# Stepwise changes to a nanobody against IalB

The target was invasion protein IalB from Phyllobacteriaceae.

Target sequence: MEDARIRSGTLSRRASAMRLFTSMGMLFLASGVSPWLSPARAQENLIWHGRAEGGRASLSYGIPNSDYAPLSFSCTNDGKGVTFTYAHEPNQPCEGIKVEVLLQAAEIAVPITTFGFRLELDEEFLLQGRTHLDDRLVDLLTSGETLTVFVEDGSEEYPLDGARAAAMHLIERCKR

Starting nanobody, numbered sequentially along the chain: EVQLVESGGGLVQAGGSLRLSCVASGISLSNKVIAWYRQPPGNERDWVATITEDFTLIADSVKGRFTVSRDNAKNTLYLQMNSLEPEDTATYYCWDNSRKIWGQGTLVTVSS

This is the structural model for those sequences.
């Protein structure tokens, strides 16, 4: 049986940001600028990538060398944990709204308590929460399976292809 | 072959309670991550709850009213639904996300 349509609690975070950029870029690109920015390639360019700068490390699902990452983990300088950041607008958005998020890959599930806020410039709403990079979270991120994020009344799926290699810096700097 | 079969749906008055069952065959549920979803008439399927070996997580819309439990000897998950409201009217499904398997669903109707 094919997947029934599942309510997406995170619908259009990437699409909202892409719609904003696409609207501005589509007006500009409506003059036929480049087929290389084809919707399929541009929207399929999200990958897992890692960064290490100073005593910090991060793992993001997004566009490399850009600030666009709907889903990310960052190791703090104090070494006490990782910050999970997820682009999601809750049903009744307000500053500081508490939202429970569940990450699942294969038979591994990790709950994260997040708190929400809206970015002023691009109207994107972010959920952000602290957790630990323990064996369970590492196993989840390196499983090579599909990542499912459950939030409020919905869920969203992300590939984990490439996450194992991209997570090396995060694991080396933040794993307990 | 893996199958999930829901049962326990029916007609209930607002304020009432029901317990739904999800019986699995072809796998043991004891260490699996299984979710409950519901589909209100004419709407998309909403996530309701997830149970794991270690914990459960309940969707905000039903938190405090619904709970999930497991009976490993019967290879069965339960959804206990209390203080039912008309907006809880839906077909309720089990979902094995790892294997992408839905059950057939059980209809719950909550009357005013």
């Amino acid at each position: 049986m094919e997947d029934a349509r599942i309510r997406s609690g995170t619908l259009s975070r990437r699409a909202s940001a892409m719609r904003l950029f696409t609207s501005m870029g589509m007006l500009f690109l409506a003059s036929g600028v480049s087929p290389w920015l084809s919707p399929a390639r541009a929207q399929e360019n999200l990958i897992w990538h890692g960064r290490a700068e100073g005593g910090r490390a991060s793992l993001s699902y997004g566009i490399p060398n850009s600030d666009y990452a709907p889903l990310s983990f960052s190791c703090t300088n104090d070494g006490k944990g990782v910050t999970f950041t997820y682009a999601h607008e809750p049903n009744q958005p307000c500053e500081g709204i508490k939202v429970e998020v569940l990450l699942q890959a294969a038979e591994i599930a990790v709950p994260i308590t997040t708190f929400g806020f809206r970015l002023e410039l691009d109207e994107e709403f972010l959920l952000q929460g602290r957790t630990h990079l323990d064996d369970r979270l590492v196993d989840l991120l390196t499983s090579g399976e599909t990542l499912t994020v459950f939030v409020e009344d919905g869920s969203e799926e992300y590939p984990l292809d490439g996450a194992r290699a991209a997570a090396m810096h995060l694991i080396e700097r933040c794993k307990r | 072959e893996v199958q999930l079969v829901e049962s326990g749906g029916g007609l209930v008055q607002a304020g009432g309670s029901l317990r739904l069952s999800c019986v699995a065959s072809g796998i043991s549920l004891s260490n699996k991550v299984i979710a409950w979803y519901r589909q209100p008439p004419g709407n998309e399927r909403d996530w309701v709850a997830t149970i794991t070996e270690d914990f459960t997580l309940i969707a905000d819309s039903v938190k405090g009213r619904f709970t999930v439990s497991r009976d490993n000897a019967k290879n069965t998950l339960y959804l206990q639904m209390n203080s039912l409201e008309p907006e809880d009217t839906a077909t309720y499904y089990c979902w094995d996300n790892s294997r992408k398997i839905w059950g057939q669903g059980t209809l719950v109707t909550v009357s005013s």

All structures and outcomes here were computed rather than measured, and real binding may differ.

## 1. Positions 33 and 57

Versus the starting baseline, the mutant with glutamine in place of Val33 and glutamate in place of Leu57 was predicted to bind far worse. Val33 in CDR1 had rested against target Gln104 and Glu107, and Leu57 in CDR2 against target Glu100 and Leu102. The mutant found no reliable binding position. A negative charge near Glu100 may have contributed, but the two changes could not be separated.

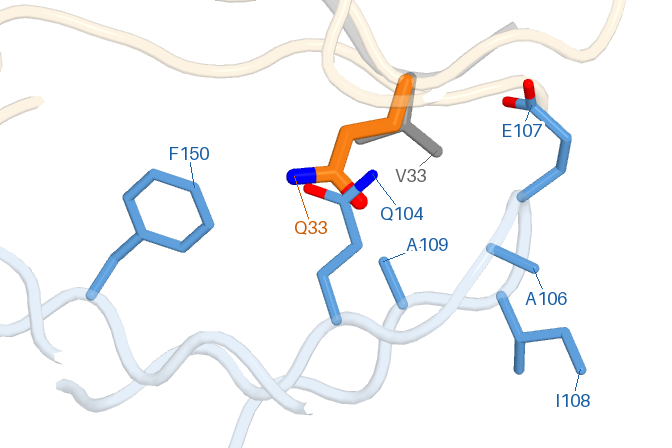
Glutamine (orange) in place of Val33 (gray), laid onto the baseline pose near target Gln104 and Glu107 (blue). Here and below, any dashes link polar atoms that lie close in one sampled model; the text counts only contacts that most of the models share.

## 2. Positions 32 and 97

Histidine in place of Lys32, with serine in place of Asn97, was a large step backward in predicted binding. His32 still touched target Glu107. In CDR3, Asn97 had packed against target Gln104 and hydrogen-bonded to Thr148, whereas serine bonded to the backbone of target Ala106. The nanobody shifted, losing some framework contacts with target Ala4, Ile6 and Arg7.

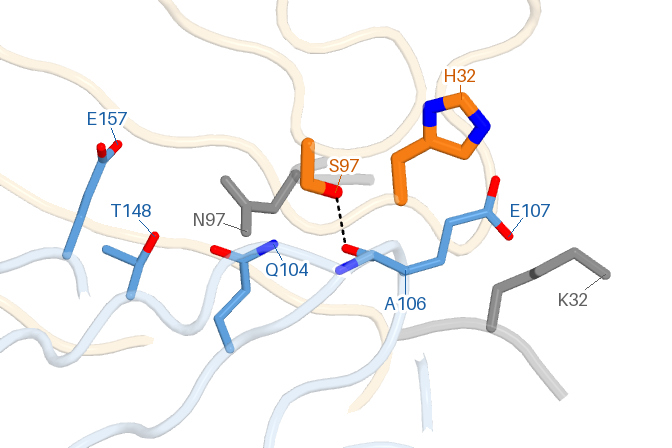
Histidine in place of Lys32 and serine in place of Asn97, with target Gln104, Ala106, Glu107 and Thr148.

## 3. Position 55

Isoleucine in place of Phe55 was predicted to be highly unfavorable for binding. The CDR2 ring had covered target Leu102, Ala109 and Pro111; isoleucine reached only Pro111, and the pose moved. This nonpolar patch seemed to need a broader side chain.

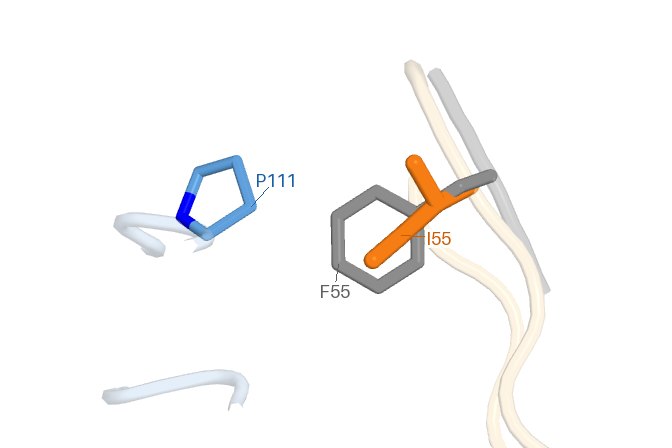
Isoleucine in place of Phe55 beside target Pro111, with the old binder laid onto the new pose.

## 4. Position 98

Versus the baseline, the mutant with alanine in place of Ser98 was predicted to bind better. This CDR3 position kept its packing against target Ala106 but gave up a hydrogen bond to Glu107. The contacts did not explain the gain, although a polar group can cost more to strip of water than its bond repays. This mutant became the baseline.

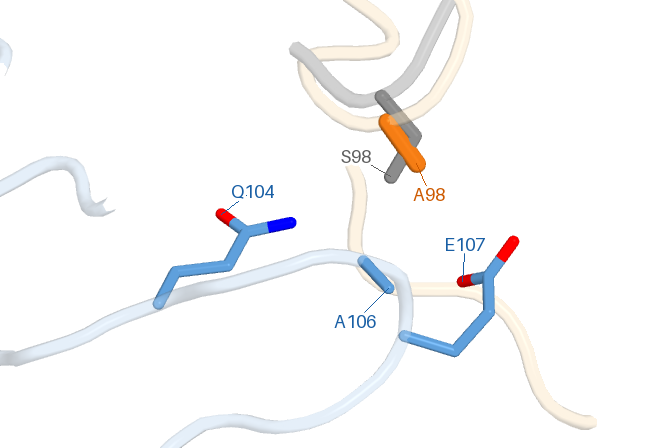
Alanine in place of Ser98, with target Ala106 and Glu107.

## 5. Positions 50 and 59

Tyrosine in place of Thr50, with valine in place of Ala59, set predicted binding far back. Tyr50 added target Phe150 to threonine's contact with Leu102, while position 59 still only grazed target Glu152. The pose shifted, and framework Tyr37 lost target Ile6 and Phe150, perhaps displaced by the added bulk in CDR2.

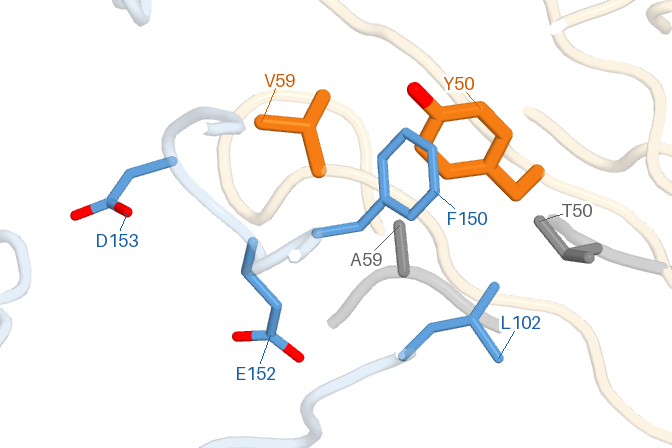
Tyrosine in place of Thr50 and valine in place of Ala59, with target Leu102, Phe150 and Glu152.

## 6. Positions 58 and 100

Tyrosine in place of Ile58, with arginine in place of Lys100, was roughly neutral for predicted binding. Neither residue at CDR2 position 58 made lasting contact. In CDR3, arginine preserved the salt bridge to target Glu157, suggesting that either positive side chain could serve. The baseline stayed.

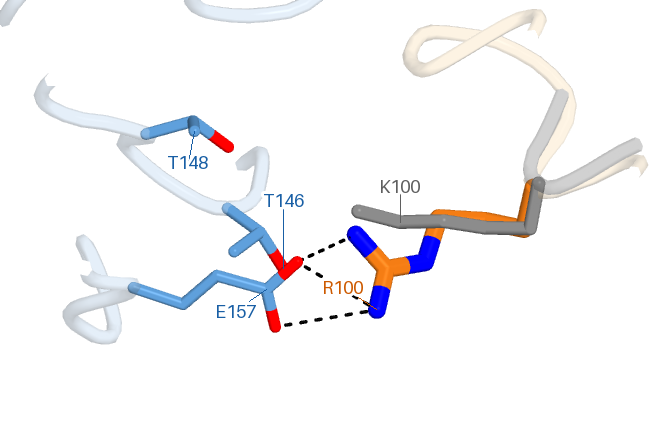
Arginine in place of Lys100, with target Thr148 and Glu157.

## 7. Positions 58 and 97

The mutant with tyrosine in place of Ile58 and alanine in place of Asn97 was expected to bind better than the baseline. Ala97 still touched target Gln104 but could not hydrogen-bond to Thr148. The nanobody resettled, bringing its Trp47, Thr50 and Thr52 against target Val151, Phe150 and Ala109, respectively. Tyr58 again made no lasting contact, so alanine was the likelier cause, though it was not tested alone. Both changes were carried forward.

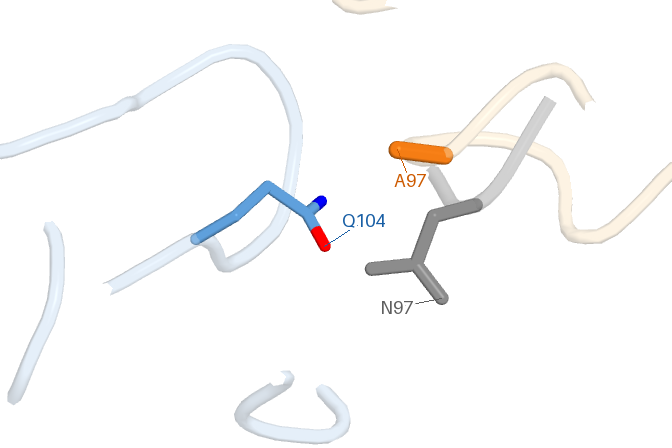
Alanine in place of Asn97 beside target Gln104, with the old binder laid onto the new pose.

## 8. Positions 57 and 100

Asparagine in place of both Leu57 and Lys100 was a major step backward in modelled binding. Leu57 had touched target Glu100, and Lys100 had formed a hydrogen bond to target Thr148 and a salt bridge to Glu157. No dependable pose emerged, plausibly because a nonpolar contact and a charge pair were removed together.

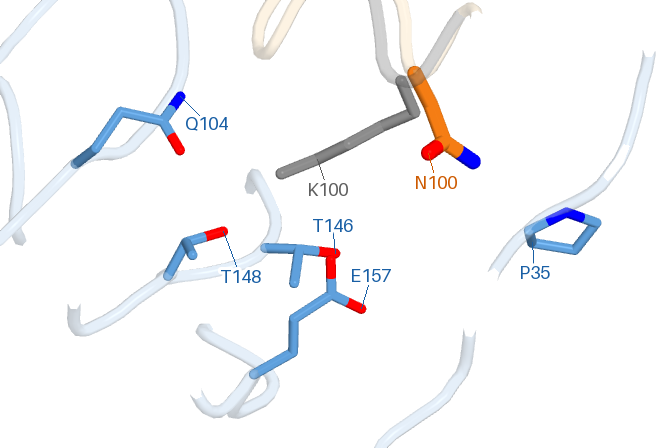
Asparagine in place of Lys100, laid onto the baseline pose near target Thr148 and Glu157.

## 9. Positions 31 and 55

Aspartate in place of Asn31, with tyrosine in place of Phe55, was predicted to be favorable for binding. Position 31 in CDR1 made no lasting contact before or after. Tyr55 kept an aromatic ring against target Leu102 and Pro111, and the pose shifted. No new contact accounted for the gain, and neither change could be credited alone. Both entered the baseline.

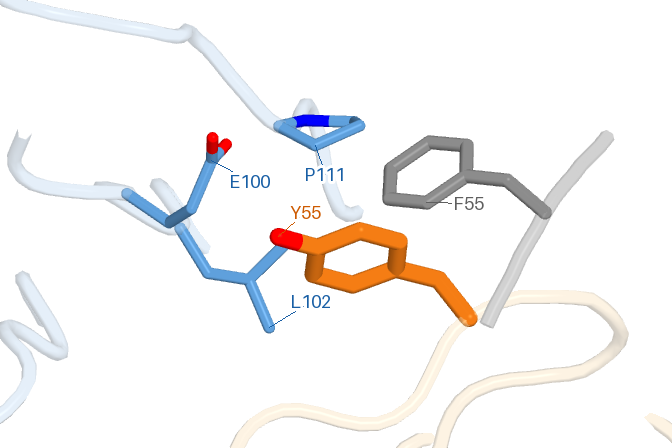
Tyrosine in place of Phe55, with target Glu100, Leu102 and Pro111.

## 10. Positions 33 and 98

Versus the baseline, the mutant with proline in place of Val33 and tyrosine in place of Ala98 was predicted to bind far worse. Pro33 added target Glu107 to valine's contact with Gln104, and Tyr98 reached beyond target Ala106 and Glu107 to Glu145. However, binder Thr50 and Leu57 lost target Phe150, and Ala97 lost target Gln104. Proline's rigidity or tyrosine's bulk may have disturbed the fit.

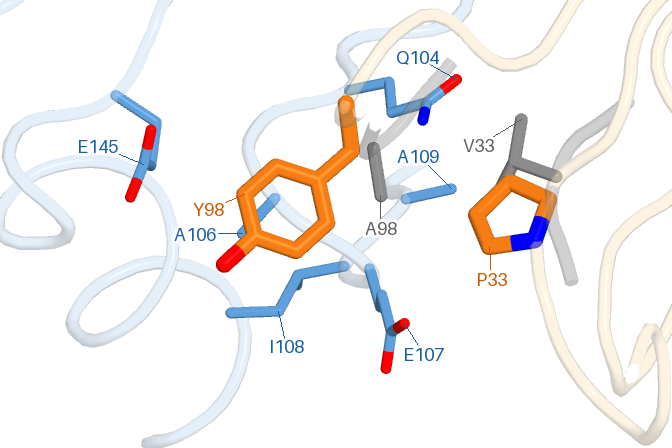
Proline in place of Val33 and tyrosine in place of Ala98, with target Gln104, Ala106, Glu107 and Glu145.

## 11. Position 52

In terms of predicted binding, phenylalanine in place of Thr52 was a step backward. The CDR2 threonine had only brushed target Leu102 and Ala109, whereas the ring packed against Ala109. Closer contact did not help, and the contacts left the loss unexplained.

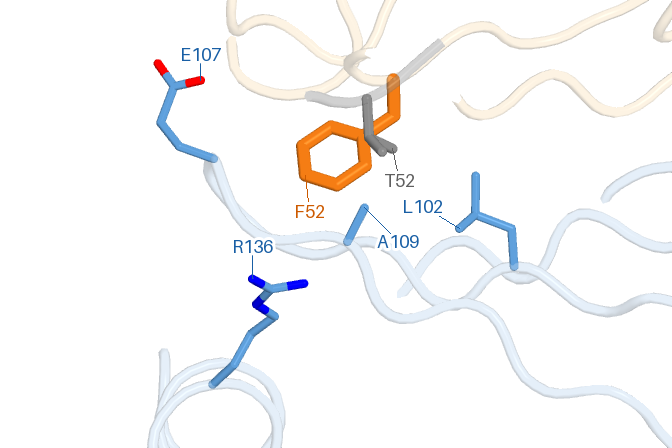
Phenylalanine in place of Thr52, with target Leu102 and Ala109.

## 12. Positions 97 and 100

Leucine in place of Ala97, with arginine in place of Lys100, was unfavorable for predicted binding. Arg100 retained the salt bridge to target Glu157, while Leu97 reached target Phe150 as well as Gln104. The pose moved, and binder Lys32 lost target Glu107. Arginine had appeared tolerable in mutant 6, so leucine's size was the likelier problem.

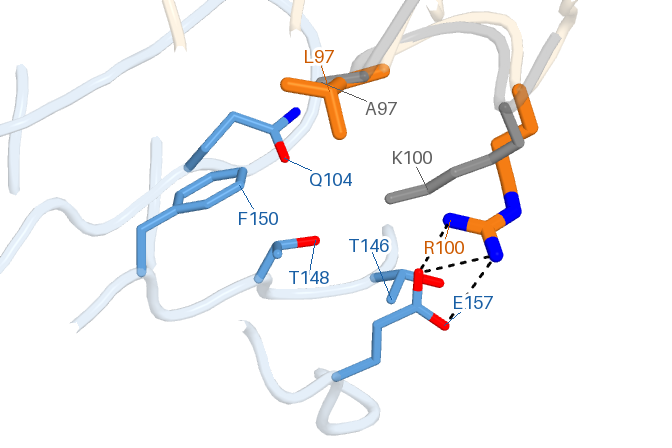
Leucine in place of Ala97 and arginine in place of Lys100, with target Gln104, Phe150 and Glu157.

## 13. Positions 57 and 100

The mutant with phenylalanine in place of Leu57 and aspartate in place of Lys100 was expected to bind far worse than the baseline. Leu57 had lain against target Phe150, and Lys100 had paired with target Glu157. The mutant could not be placed with confidence. Aspartate would probably repel Glu157, though the larger ring may also have interfered.

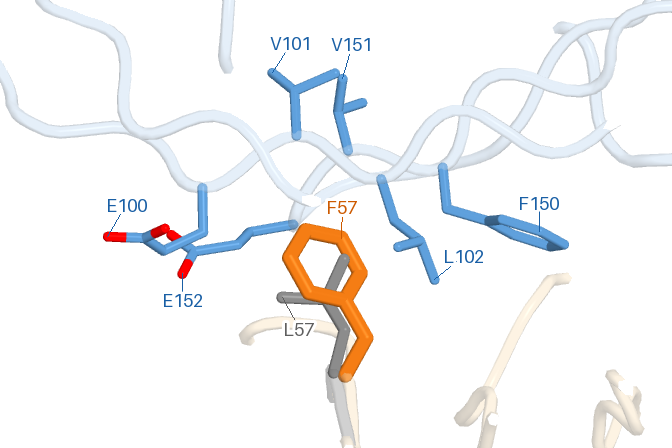
Phenylalanine in place of Leu57, laid onto the baseline pose near target Leu102 and Phe150.

## 14. Position 57

Tyrosine in place of Leu57 was a setback for modelled binding. Leucine had touched target Phe150, but tyrosine lay against target Glu100 and Leu102 in a shifted pose. This single change suggested that leucine's size and shape suited the site better than a ring.

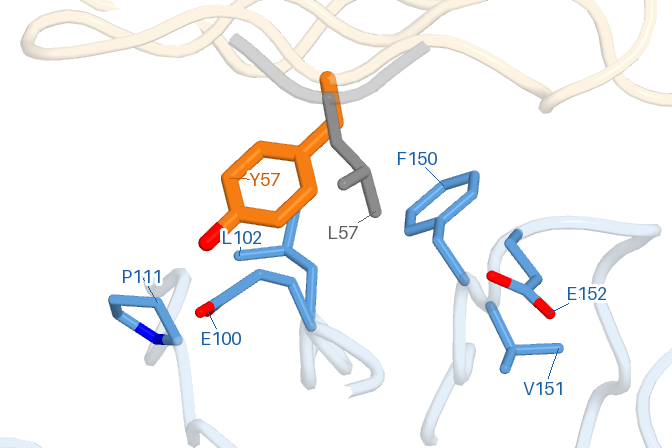
Tyrosine in place of Leu57, with target Glu100, Leu102 and Phe150.

## 15. Position 55

Glutamate in place of Tyr55 was predicted to be strongly unfavorable for binding. Like isoleucine earlier, it kept target Pro111 but lost Leu102. It probably covered too little of the patch, while also placing a charge against nonpolar surface.

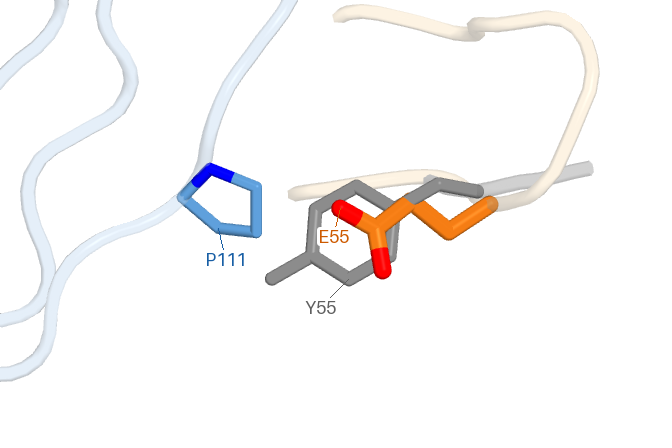
Glutamate in place of Tyr55 beside target Pro111, with the old binder laid onto the new pose.

## 16. Positions 55 and 97

Versus the baseline, the mutant with tryptophan in place of Tyr55 and arginine in place of Ala97 was predicted to bind far worse. Tyr55 had covered target Leu102 and Pro111, and Ala97 had sat against target Gln104. No convincing pose remained. Either larger side chain might have crowded the interface, so tryptophan's own effect stayed unknown.

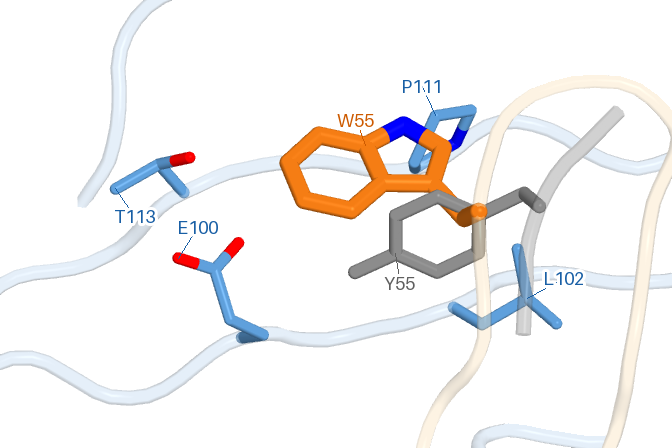
Tryptophan in place of Tyr55, with target Leu102 and Pro111.

## 17. Position 58

In terms of predicted binding, glycine in place of Tyr58 was neither a clear gain nor a loss. Tyrosine had only skimmed target Glu152, and glycine made no lasting contact. The pose shifted, but the side chain appeared dispensable. The baseline kept tyrosine.

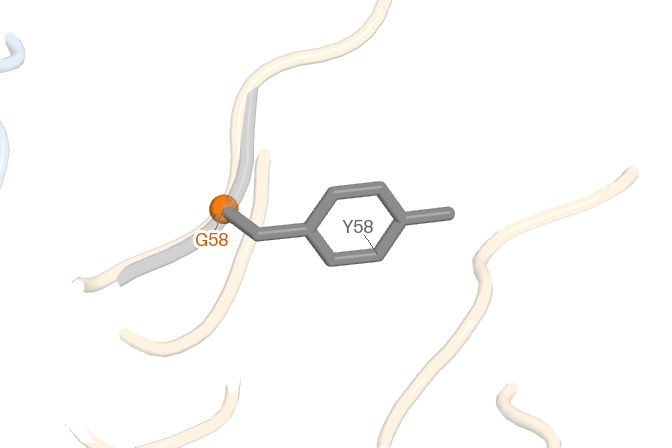
Glycine in place of Tyr58, with no target residue close enough to be drawn.

## What the predictions favor

The best design was mutant 9, predicted with a confident interface and far better binding than the start. It carried Asp31, Tyr55, Tyr58, Ala97 and Ala98.

Final sequence: EVQLVESGGGLVQAGGSLRLSCVASGISLSDKVIAWYRQPPGNERDWVATITEDYTLYADSVKGRFTVSRDNAKNTLYLQMNSLEPEDTATYYCWDAARKIWGQGTLVTVSS

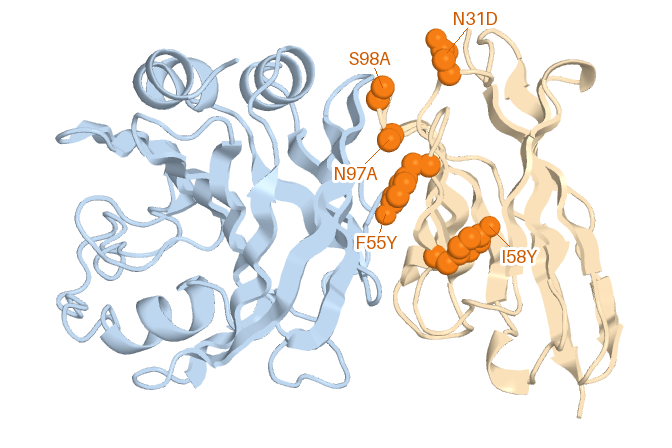
The final complex, with the target pale blue, the binder pale orange and the changed side chains as orange spheres.

The predictions favored tyrosine or phenylalanine at binder position 55, covering target Leu102 and Pro111. Around target Phe150, they favored keeping Leu57 and the compact Thr50. Small nonpolar side chains suited the stretch from target Gln104 to Glu107: valine at binder position 33 and alanine at 97 and 98. Position 58 mattered little.

A positive charge at binder position 100 suited target Glu157. Binder Arg99 and Lys63 also formed salt bridges, with target Glu107 and Glu152, while framework Trp47 lay across target Phe150 and its neighbors and Tyr37 hydrogen-bonded to target Ser155. Those four binder residues were never varied.

The predictions argued against isoleucine or glutamate at binder position 55 and aromatic rings at 52 or 57. Less certainly, because the changes came in pairs, they discouraged added bulk at 50, 97 and 98 and removal of the positive charge at 100.